# Shaping a minibinder against a Bacillus phage ABA sandwich domain

A tryptophan on a loop marks one end of the binding site on this target, a phage ABA sandwich domain-containing protein from Bacillus. From there, the site runs across helices with both greasy and polar side chains to further loops.

Target sequence: MKMKGHVDVEQLVLLSAEQILTLSNSKFIDTVWMDWDNVSKVQSALDVFKNKGWKHDTLIKTAKQCNTSNIIAILNEYGKVMIENLHSEYGTKWFVSINYDVEMDTFYFEGEELCDALWMAVQKAIF

Starting 94-residue binder: MFFKKFVKLIAAFLQANGGVSFDLSALDSDEDAQEDFIQRLIEAAEKLAESARARATAGDSEAQNRIELYEFLIRYLRRVLRQNRRLKRRRRRR

A model of the two together, with the target as the first chain:
């Protein structure tokens, strides 16, 4: 049985422009969404980006970079990550938790795919 | 430093549009200097948004796009500030 290795493009398009920019700050995601070094194009690039003028190839590249390994690395920047597999005769379920060190806050996520449970955790950590 | 890709571009953009100079070396300094730098970017963007709102009230049709841009940058920079504070607190507990 083949496990899902990275998020789908459909999962990325649900993010707001602000969320995509926050994800792009991660050193584990190196996709260029716009010309980061060109001040003269910032207004026009941001206007296009804000209105989700995202190229499909950029979405595909970013989705492949949002793989389980990179997502765990991203989460580890913010807190302690715990992953548990609950396997039974009815199938497999993945449980992901993040404990933020400062306030003892723990957030829990679950899913049939590990990648999806991790993706929910990233959305909480980013936002 | 987790925010360097876009924050440097924002600083250059705000400097070009607001006439305020930013010392980018602060981003290579300690977390307190980085936090202060992000806060100054927010303040500069807020002043530009305030100026753009005044122009929009006076009938400048292009000012509305500027308001939306600066407000977007402010929301994003506040997220960066929040994440930087979380990283700062985590390092101090280790």
């Amino acid at each position: 049985m083949k496990m899902k290795g990275h998020v789908d493009v459909e999962q990325l398009v649900l993010l707001s422009a602000e969320q995509i920019l926050t994800l792009s700050n991660s050193k584990f995601i190196d996709t260029v969404w716009m010309d980061w070094d060109n001040v003269s194009k910032v207004q026009s690039a941001l206007d296009v980006f804000k209105n989700k003028g995202w190229k499909h190839d950029t979405l595909i590249k970013t989705a492949k970079q949002c793989n389980t390994s990179n997502i765990i690395a991203i989460l580890n920047e913010y807190g302690k990550v715990m992953i548990e597999n609950l396997h039974s005769e009815y199938g497999t379920k993945w449980f992901v938790s993040i404990n933020y060190d400062v306030e003892m806050d723990t957030f829990y996520f679950e899913g049939e795919e590990l990648c999806d449970a991790l993706w929910m955790a990233v959305q909480k950590a980013i936002f | 430093m987790f925010f360097k890709k876009f924050v440097k571009l924002i600083a250059a953009f705000l400097q070009a549009n607001g006439g305020v100079s930013f010392d980018l070396s602060a981003l290579d300094s300690d977390e307190d200097a980085q936090e202060d730098f992000i806060q100054r970017l927010i303040e500069a963007a807020e002043k530009l948004a305030e100026s753009a709102r005044a122009r929009a009230t006076a009938g400048d049709s292009e000012a509305q796009n500027r308001i939306e841009l600066y407000e977007f940058l402010i929301r994003y920079l506040r997220r960066v500030l929040r994440q930087n504070r979380r990283l700062k607190r985590r390092r101090r507990r280790r």

The binder met the target through helices 1 and 4. Every structure and binding change described here was computed, with nothing measured in the lab. Each round was made from, and compared with, the best design so far, called the reference.

## Round 1: L69->T + R79->I

Introducing L69->T + R79->I was predicted to raise binding greatly. On helix 4, T69 kept leucine's packing against the target's Q43 and L46 and added a hydrogen bond to Q43. R79 had only grazed the target, whereas I79 settled against E18, T22 and F127. Either the new hydroxyl or the compact hydrophobic side chain could have helped. This became the reference.

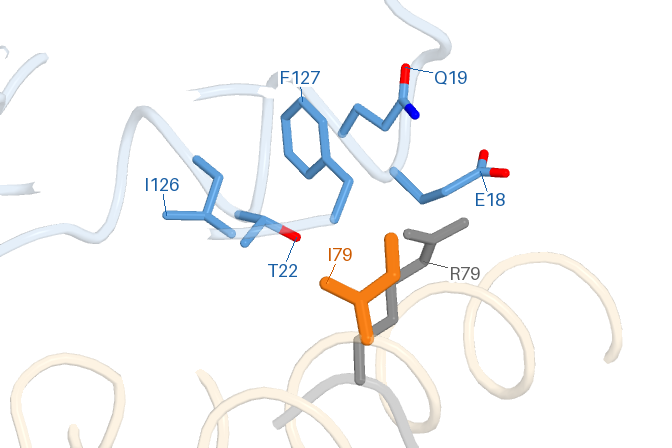
R79->I near the target's E18, T22 and F127, with the old side chain gray, the new one orange and target residues blue. Only one of the repeated predictions is pictured each time, with dashes for its possible hydrogen bonds; the discussion ignores those that don't recur across predictions.

## Round 2: L87->R + R90->Y

With L87->R + R90->Y, the modelled binder appeared to bind more tightly. Late in helix 4, R87 retained leucine's packing on the target's E77 and Y78 and added a hydrogen bond to Y78. Y90 gave up arginine's backbone hydrogen bonds but still covered E77, Y78 and G79, a surface that may suit a flat ring. Both substitutions were carried forward.

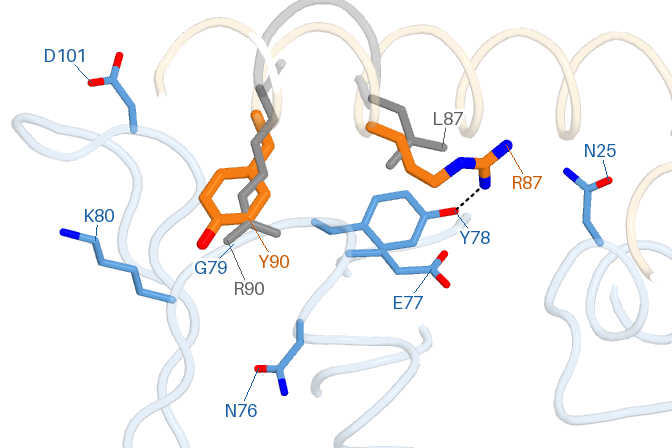
L87->R and R90->Y beside the target's E77, Y78 and G79.

## Round 3: T69->S + Q83->D

Checked in silico, T69->S + Q83->D looked like a large downgrade, with no reliable pose. In the reference, Q83 on helix 4 hydrogen-bonded to the target's T22, N25 and I126 backbone. Aspartate is shorter and lacks the amide donor, while serine lacks threonine's packing methyl. The reference stood.

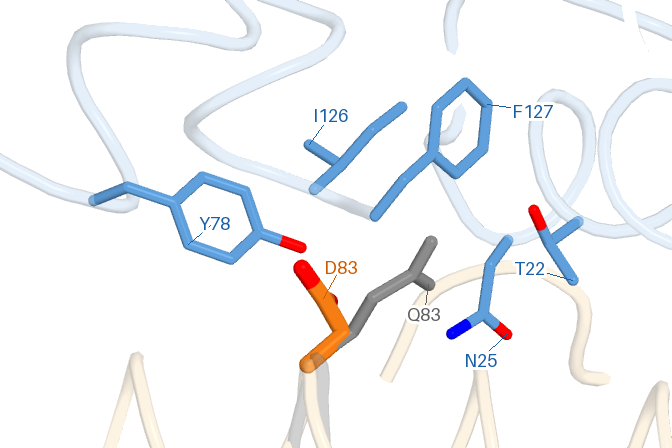
Q83->D laid onto the earlier pose, near the target's T22, N25 and I126.

## Round 4: F72->R + V80->T

F72->R + V80->T rendered the binder far less potent in the prediction, and its placement became uncertain. F72, on helix 4, had nestled among the target's A17, E18, L21, L46, F49 and K50, a largely nonpolar pocket that would probably resist a charge. V80 had been marginal to the interface. Neither was kept.

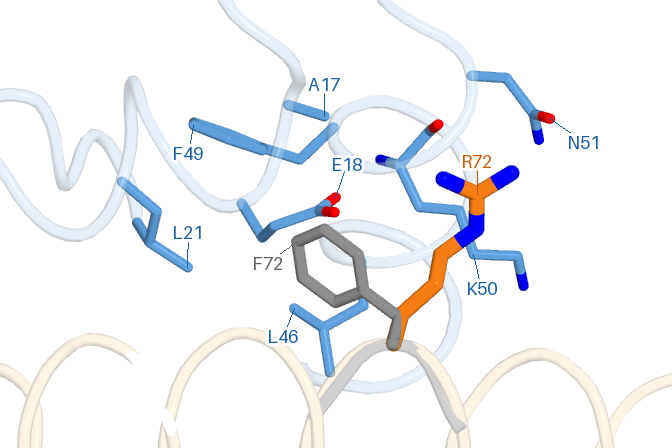
F72->R overlaid on the earlier pose, among the target's L21, L46, F49 and K50.

## Round 5: F3->L + Y76->F

Introducing F3->L + Y76->F raised predicted binding. Position 3, on helix 1, still rested on the target's N25, and position 76, on helix 4, on L21 and T22. Tyrosine's hydroxyl had no hydrogen bond to the target in the reference, so it may have been dispensable. Elsewhere, the binder's E68 gained a salt bridge to K50, and R87 bonded to the N25 backbone. This became the reference.

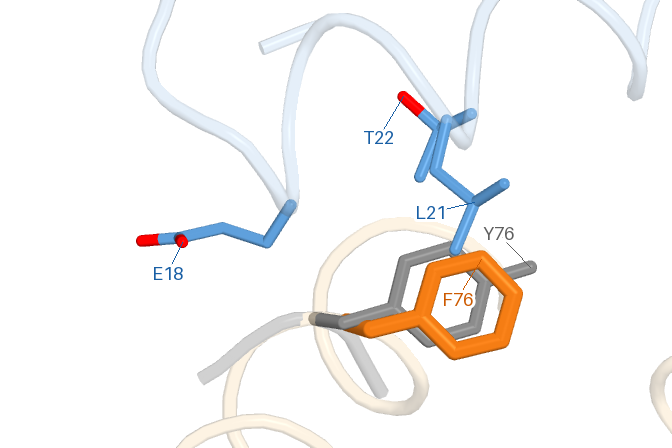
Y76->F beside the target's E18, L21 and T22.

## Round 6: T69->I + R75->Y

With T69->I + R75->Y, the computed binder appeared to bind far less tightly and found no convincing pose. Isoleucine could not supply T69's hydrogen bonds to the target's Q43 and K50, nor tyrosine the salt bridge from R75, on helix 4, to E18. Either loss might have mattered, and the pair was dropped.

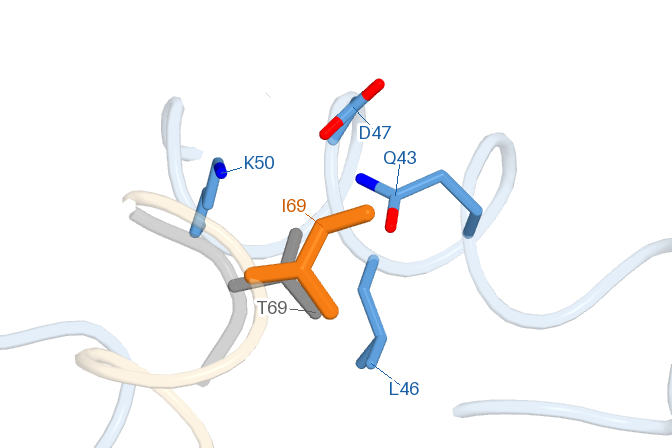
T69->I placed on the earlier pose, near the target's Q43, L46 and K50.

## Round 7: L3->I + R89->I

In silico, L3->I + R89->I looked like a downgrade. I3 still packed on the target's N25 and added a hydrogen bond through its own backbone. Near the end of helix 4, however, I89 lost arginine's contact with V102, perhaps for lack of reach. The binder's N84 also lost its bond to N25. The reference stayed.

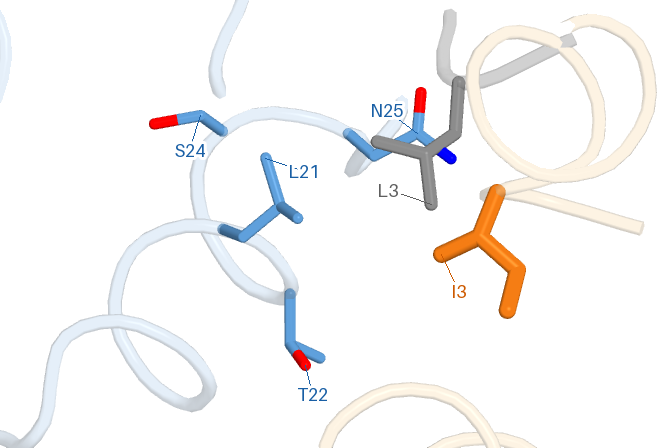
L3->I beside the target's S24 and N25.

## Round 8: F2->P + Q83->N

F2->P + Q83->N rendered the binder much less potent in the model. Position 2, in the opening loop, only brushed the target either way. N83 kept the hydrogen bond to the target's I126 backbone but lost those to T22 and N25, suggesting that the shorter amide could not span the gap. Neither was retained.

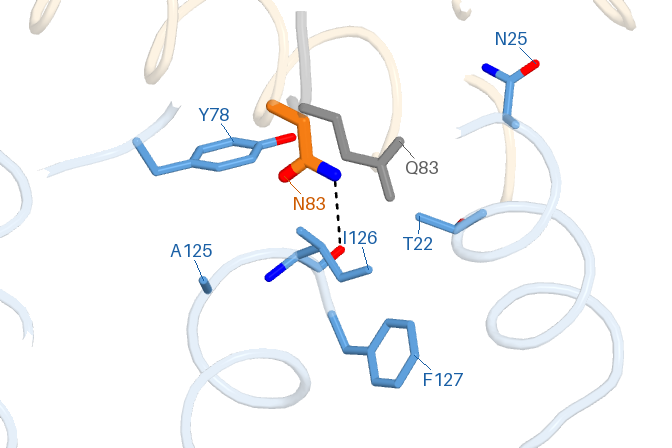
Q83->N among the target's T22, N25, Y78 and I126.

## Round 9: R75->N + Q83->T

Introducing R75->N + Q83->T was predicted to lower binding sharply. N75 hardly reached the target's E18, forfeiting the salt bridge, and T83 leaned on Y78 without any of glutamine's hydrogen bonds. Both side chains were probably too short, and both were discarded.

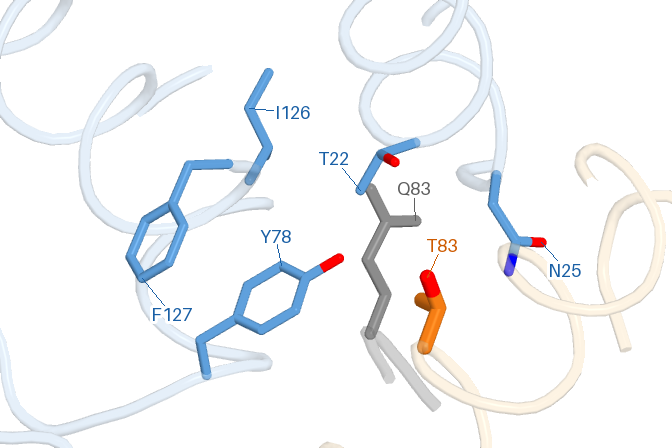
Q83->T near the target's T22, N25, Y78 and I126.

## Round 10: L9->N + R87->Y

With L9->N + R87->Y, the binder appeared in the model to bind much less tightly, without a dependable pose. L9, on helix 1, had packed on the target's W36, V39 and V42, a greasy patch likely to suit an amide poorly. Tyrosine also removed R87's positive charge beside the target's E77. The reference held.

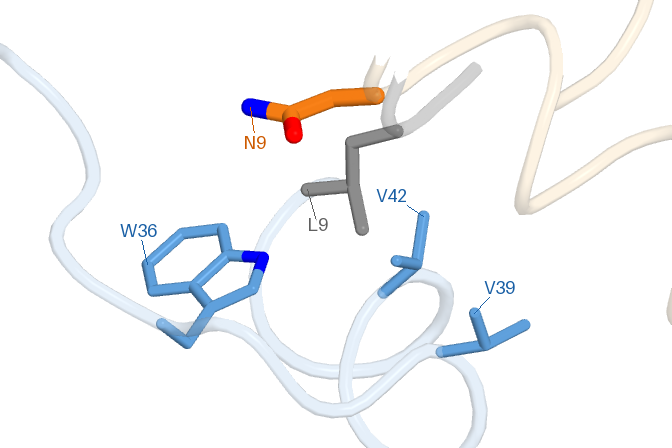
L9->N superimposed on the earlier pose, facing the target's W36, V39 and V42.

## Round 11: F72->V + R93->A

Checked computationally, F72->V + R93->A looked like a downgrade. Of the target pocket that phenylalanine had filled, V72 touched only K50, presumably leaving a cavity. At the tip of helix 4, A93 traded a hydrogen bond to the target's D101 backbone for packing on V102. The pair was set aside.

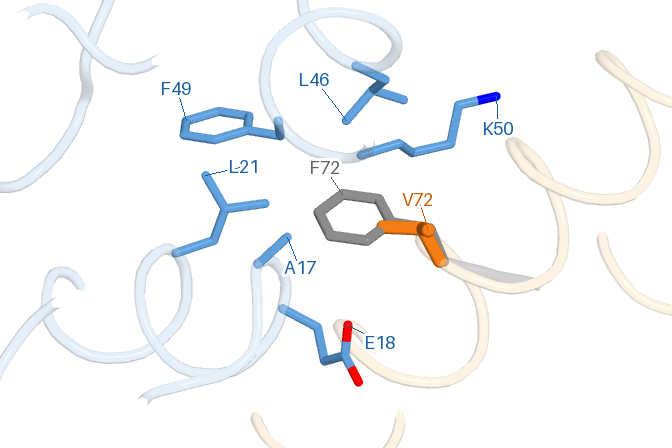
F72->V with the target's A17, L21, L46, F49 and K50.

## Round 12: T69->S + Q83->N

T69->S + Q83->N rendered the binder far less potent by prediction. S69 preserved the hydrogen bonds to the target's Q43 and K50 but no longer packed on Q43. N83 again missed T22 and N25. The resemblance to round 8 pointed toward position 83, though asparagine was never tested alone. The reference was unchanged.

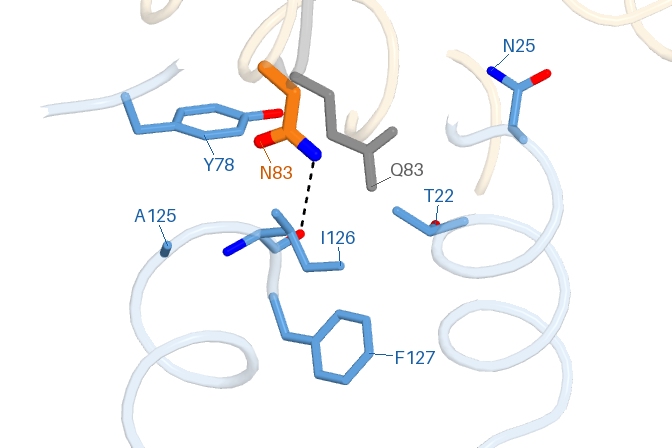
Q83->N with the target's T22, N25 and I126.

## Round 13: R87->L + Y90->R

Introducing R87->L + Y90->R lowered predicted binding greatly. This reversed round 2: L87 merely skimmed the target's E77 and lost the hydrogen bonds to Y78 and the N25 backbone. R90 regained backbone bonds to N76 and E77, which apparently did not compensate. R87 and Y90 stayed.

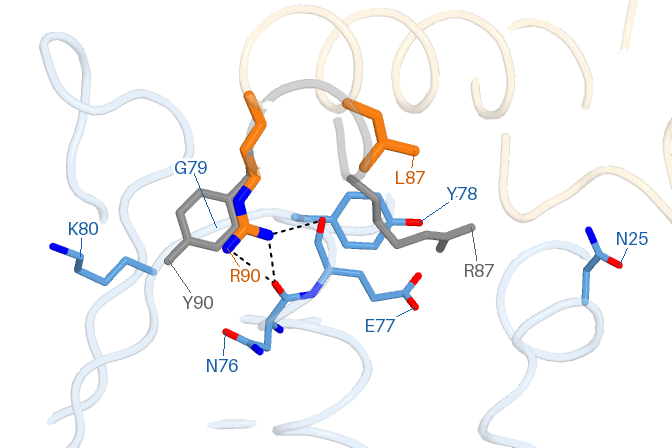
R87->L and Y90->R around the target's N25, N76, E77 and Y78.

## Round 14: L9->F + R87->F

With L9->F + R87->F, the modelled binder appeared to bind far less tightly and could not be placed with confidence. F9 may have crowded the target's W36 patch, while F87 could not reproduce arginine's hydrogen bonds. Neither was adopted.

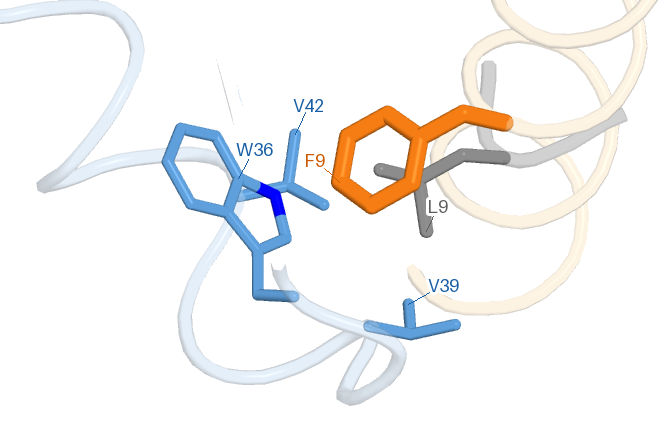
L9->F laid over the earlier pose, by the target's W36, V39 and V42.

## Round 15: M1->L + Q83->F

In silico, M1->L + Q83->F looked like a major downgrade. Neither residue at position 1 made lasting contact with the target. F83 packed on the target's Y78 and I126 but lost glutamine's hydrogen bonds, suggesting that bulk could not replace them. The reference remained.

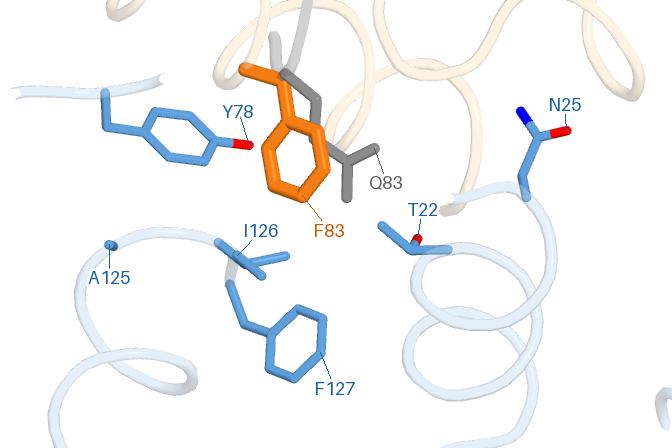
Q83->F among the target's T22, N25, Y78 and I126.

## Round 16: L3->K + R75->K

L3->K + R75->K rendered the binder much less potent in the calculation. K3 gained hydrogen bonds around the target's S24, N25 and I29. K75, although still positive, lost the salt bridge to E18, and the binder's Q83 let go of T22 and N25. Those losses may have outweighed the new bonds. Both substitutions were dropped.

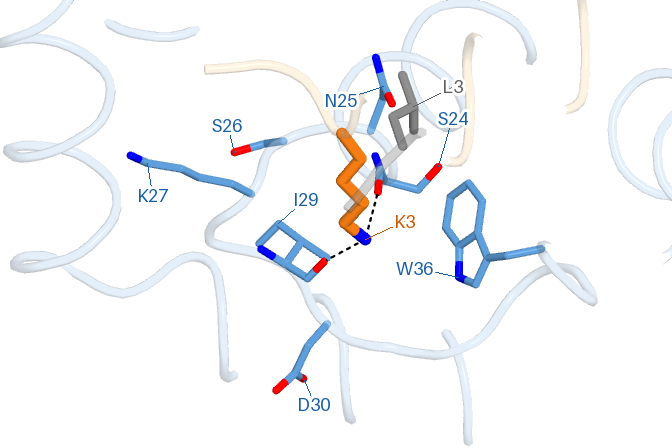
L3->K beside the target's S24, N25, S26 and I29.

## Round 17: E68->G + N84->D

Introducing E68->G + N84->D was predicted to lower binding steeply, leaving no trustworthy pose. Glycine removed the salt bridge to the target's K50 and may have loosened helix 4. Farther along that helix, aspartate put a charge where N84 had hydrogen-bonded to the target's N25. Neither was kept.

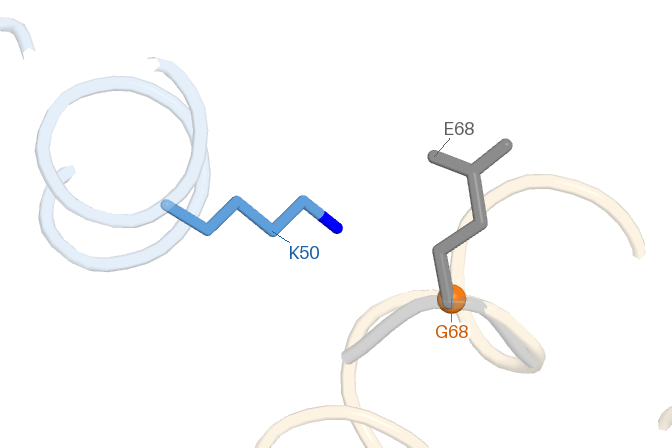
E68->G mapped onto the earlier pose, near the target's K50.

## The final design

The round 5 design was the best overall, with a confidently modelled interface and far better predicted binding than the start. It carried F3->L + L69->T + Y76->F + R79->I + L87->R + R90->Y.

Final sequence: MFLKKFVKLIAAFLQANGGVSFDLSALDSDEDAQEDFIQRLIEAAEKLAESARARATAGDSEAQNRIETYEFLIRFLRIVLRQNRRRKRYRRRR

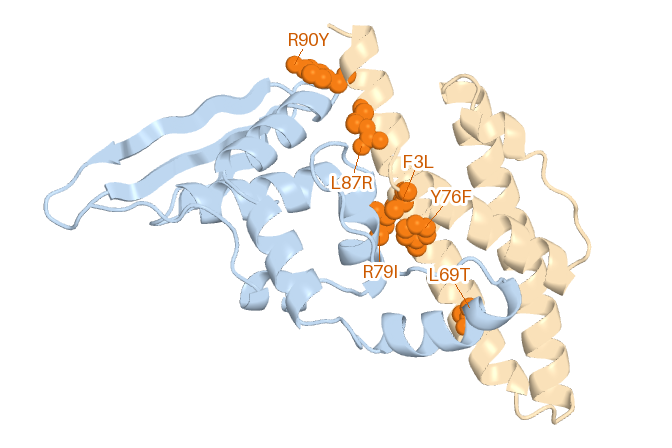
The whole final complex, with the target pale blue, the binder pale orange and side chains that differ from the start as orange spheres.

## What this target wants

Because substitutions came in pairs, single-position preferences remained inferences. The predictions favored a hydrophobic core: binder L9 against the target's W36 patch, F72 in the pocket lined by L21, L46 and F49, and F76 and I79 beside T22.

Around that core, they favored polar side chains of the right length. Binder E68 paired with K50, T69 with Q43 and K50, and R75 with E18. Q83 linked T22, N25 and I126, N84 bonded to N25, and R87 and Y90 covered the target's E77 and Y78.

The changes to avoid, by these predictions, were charging or shrinking position 72, making position 9 polar or bulkier, and replacing Q83, R75 or R87. Even swaps of glutamine for asparagine and arginine for lysine appeared only in designs with much weaker predicted binding.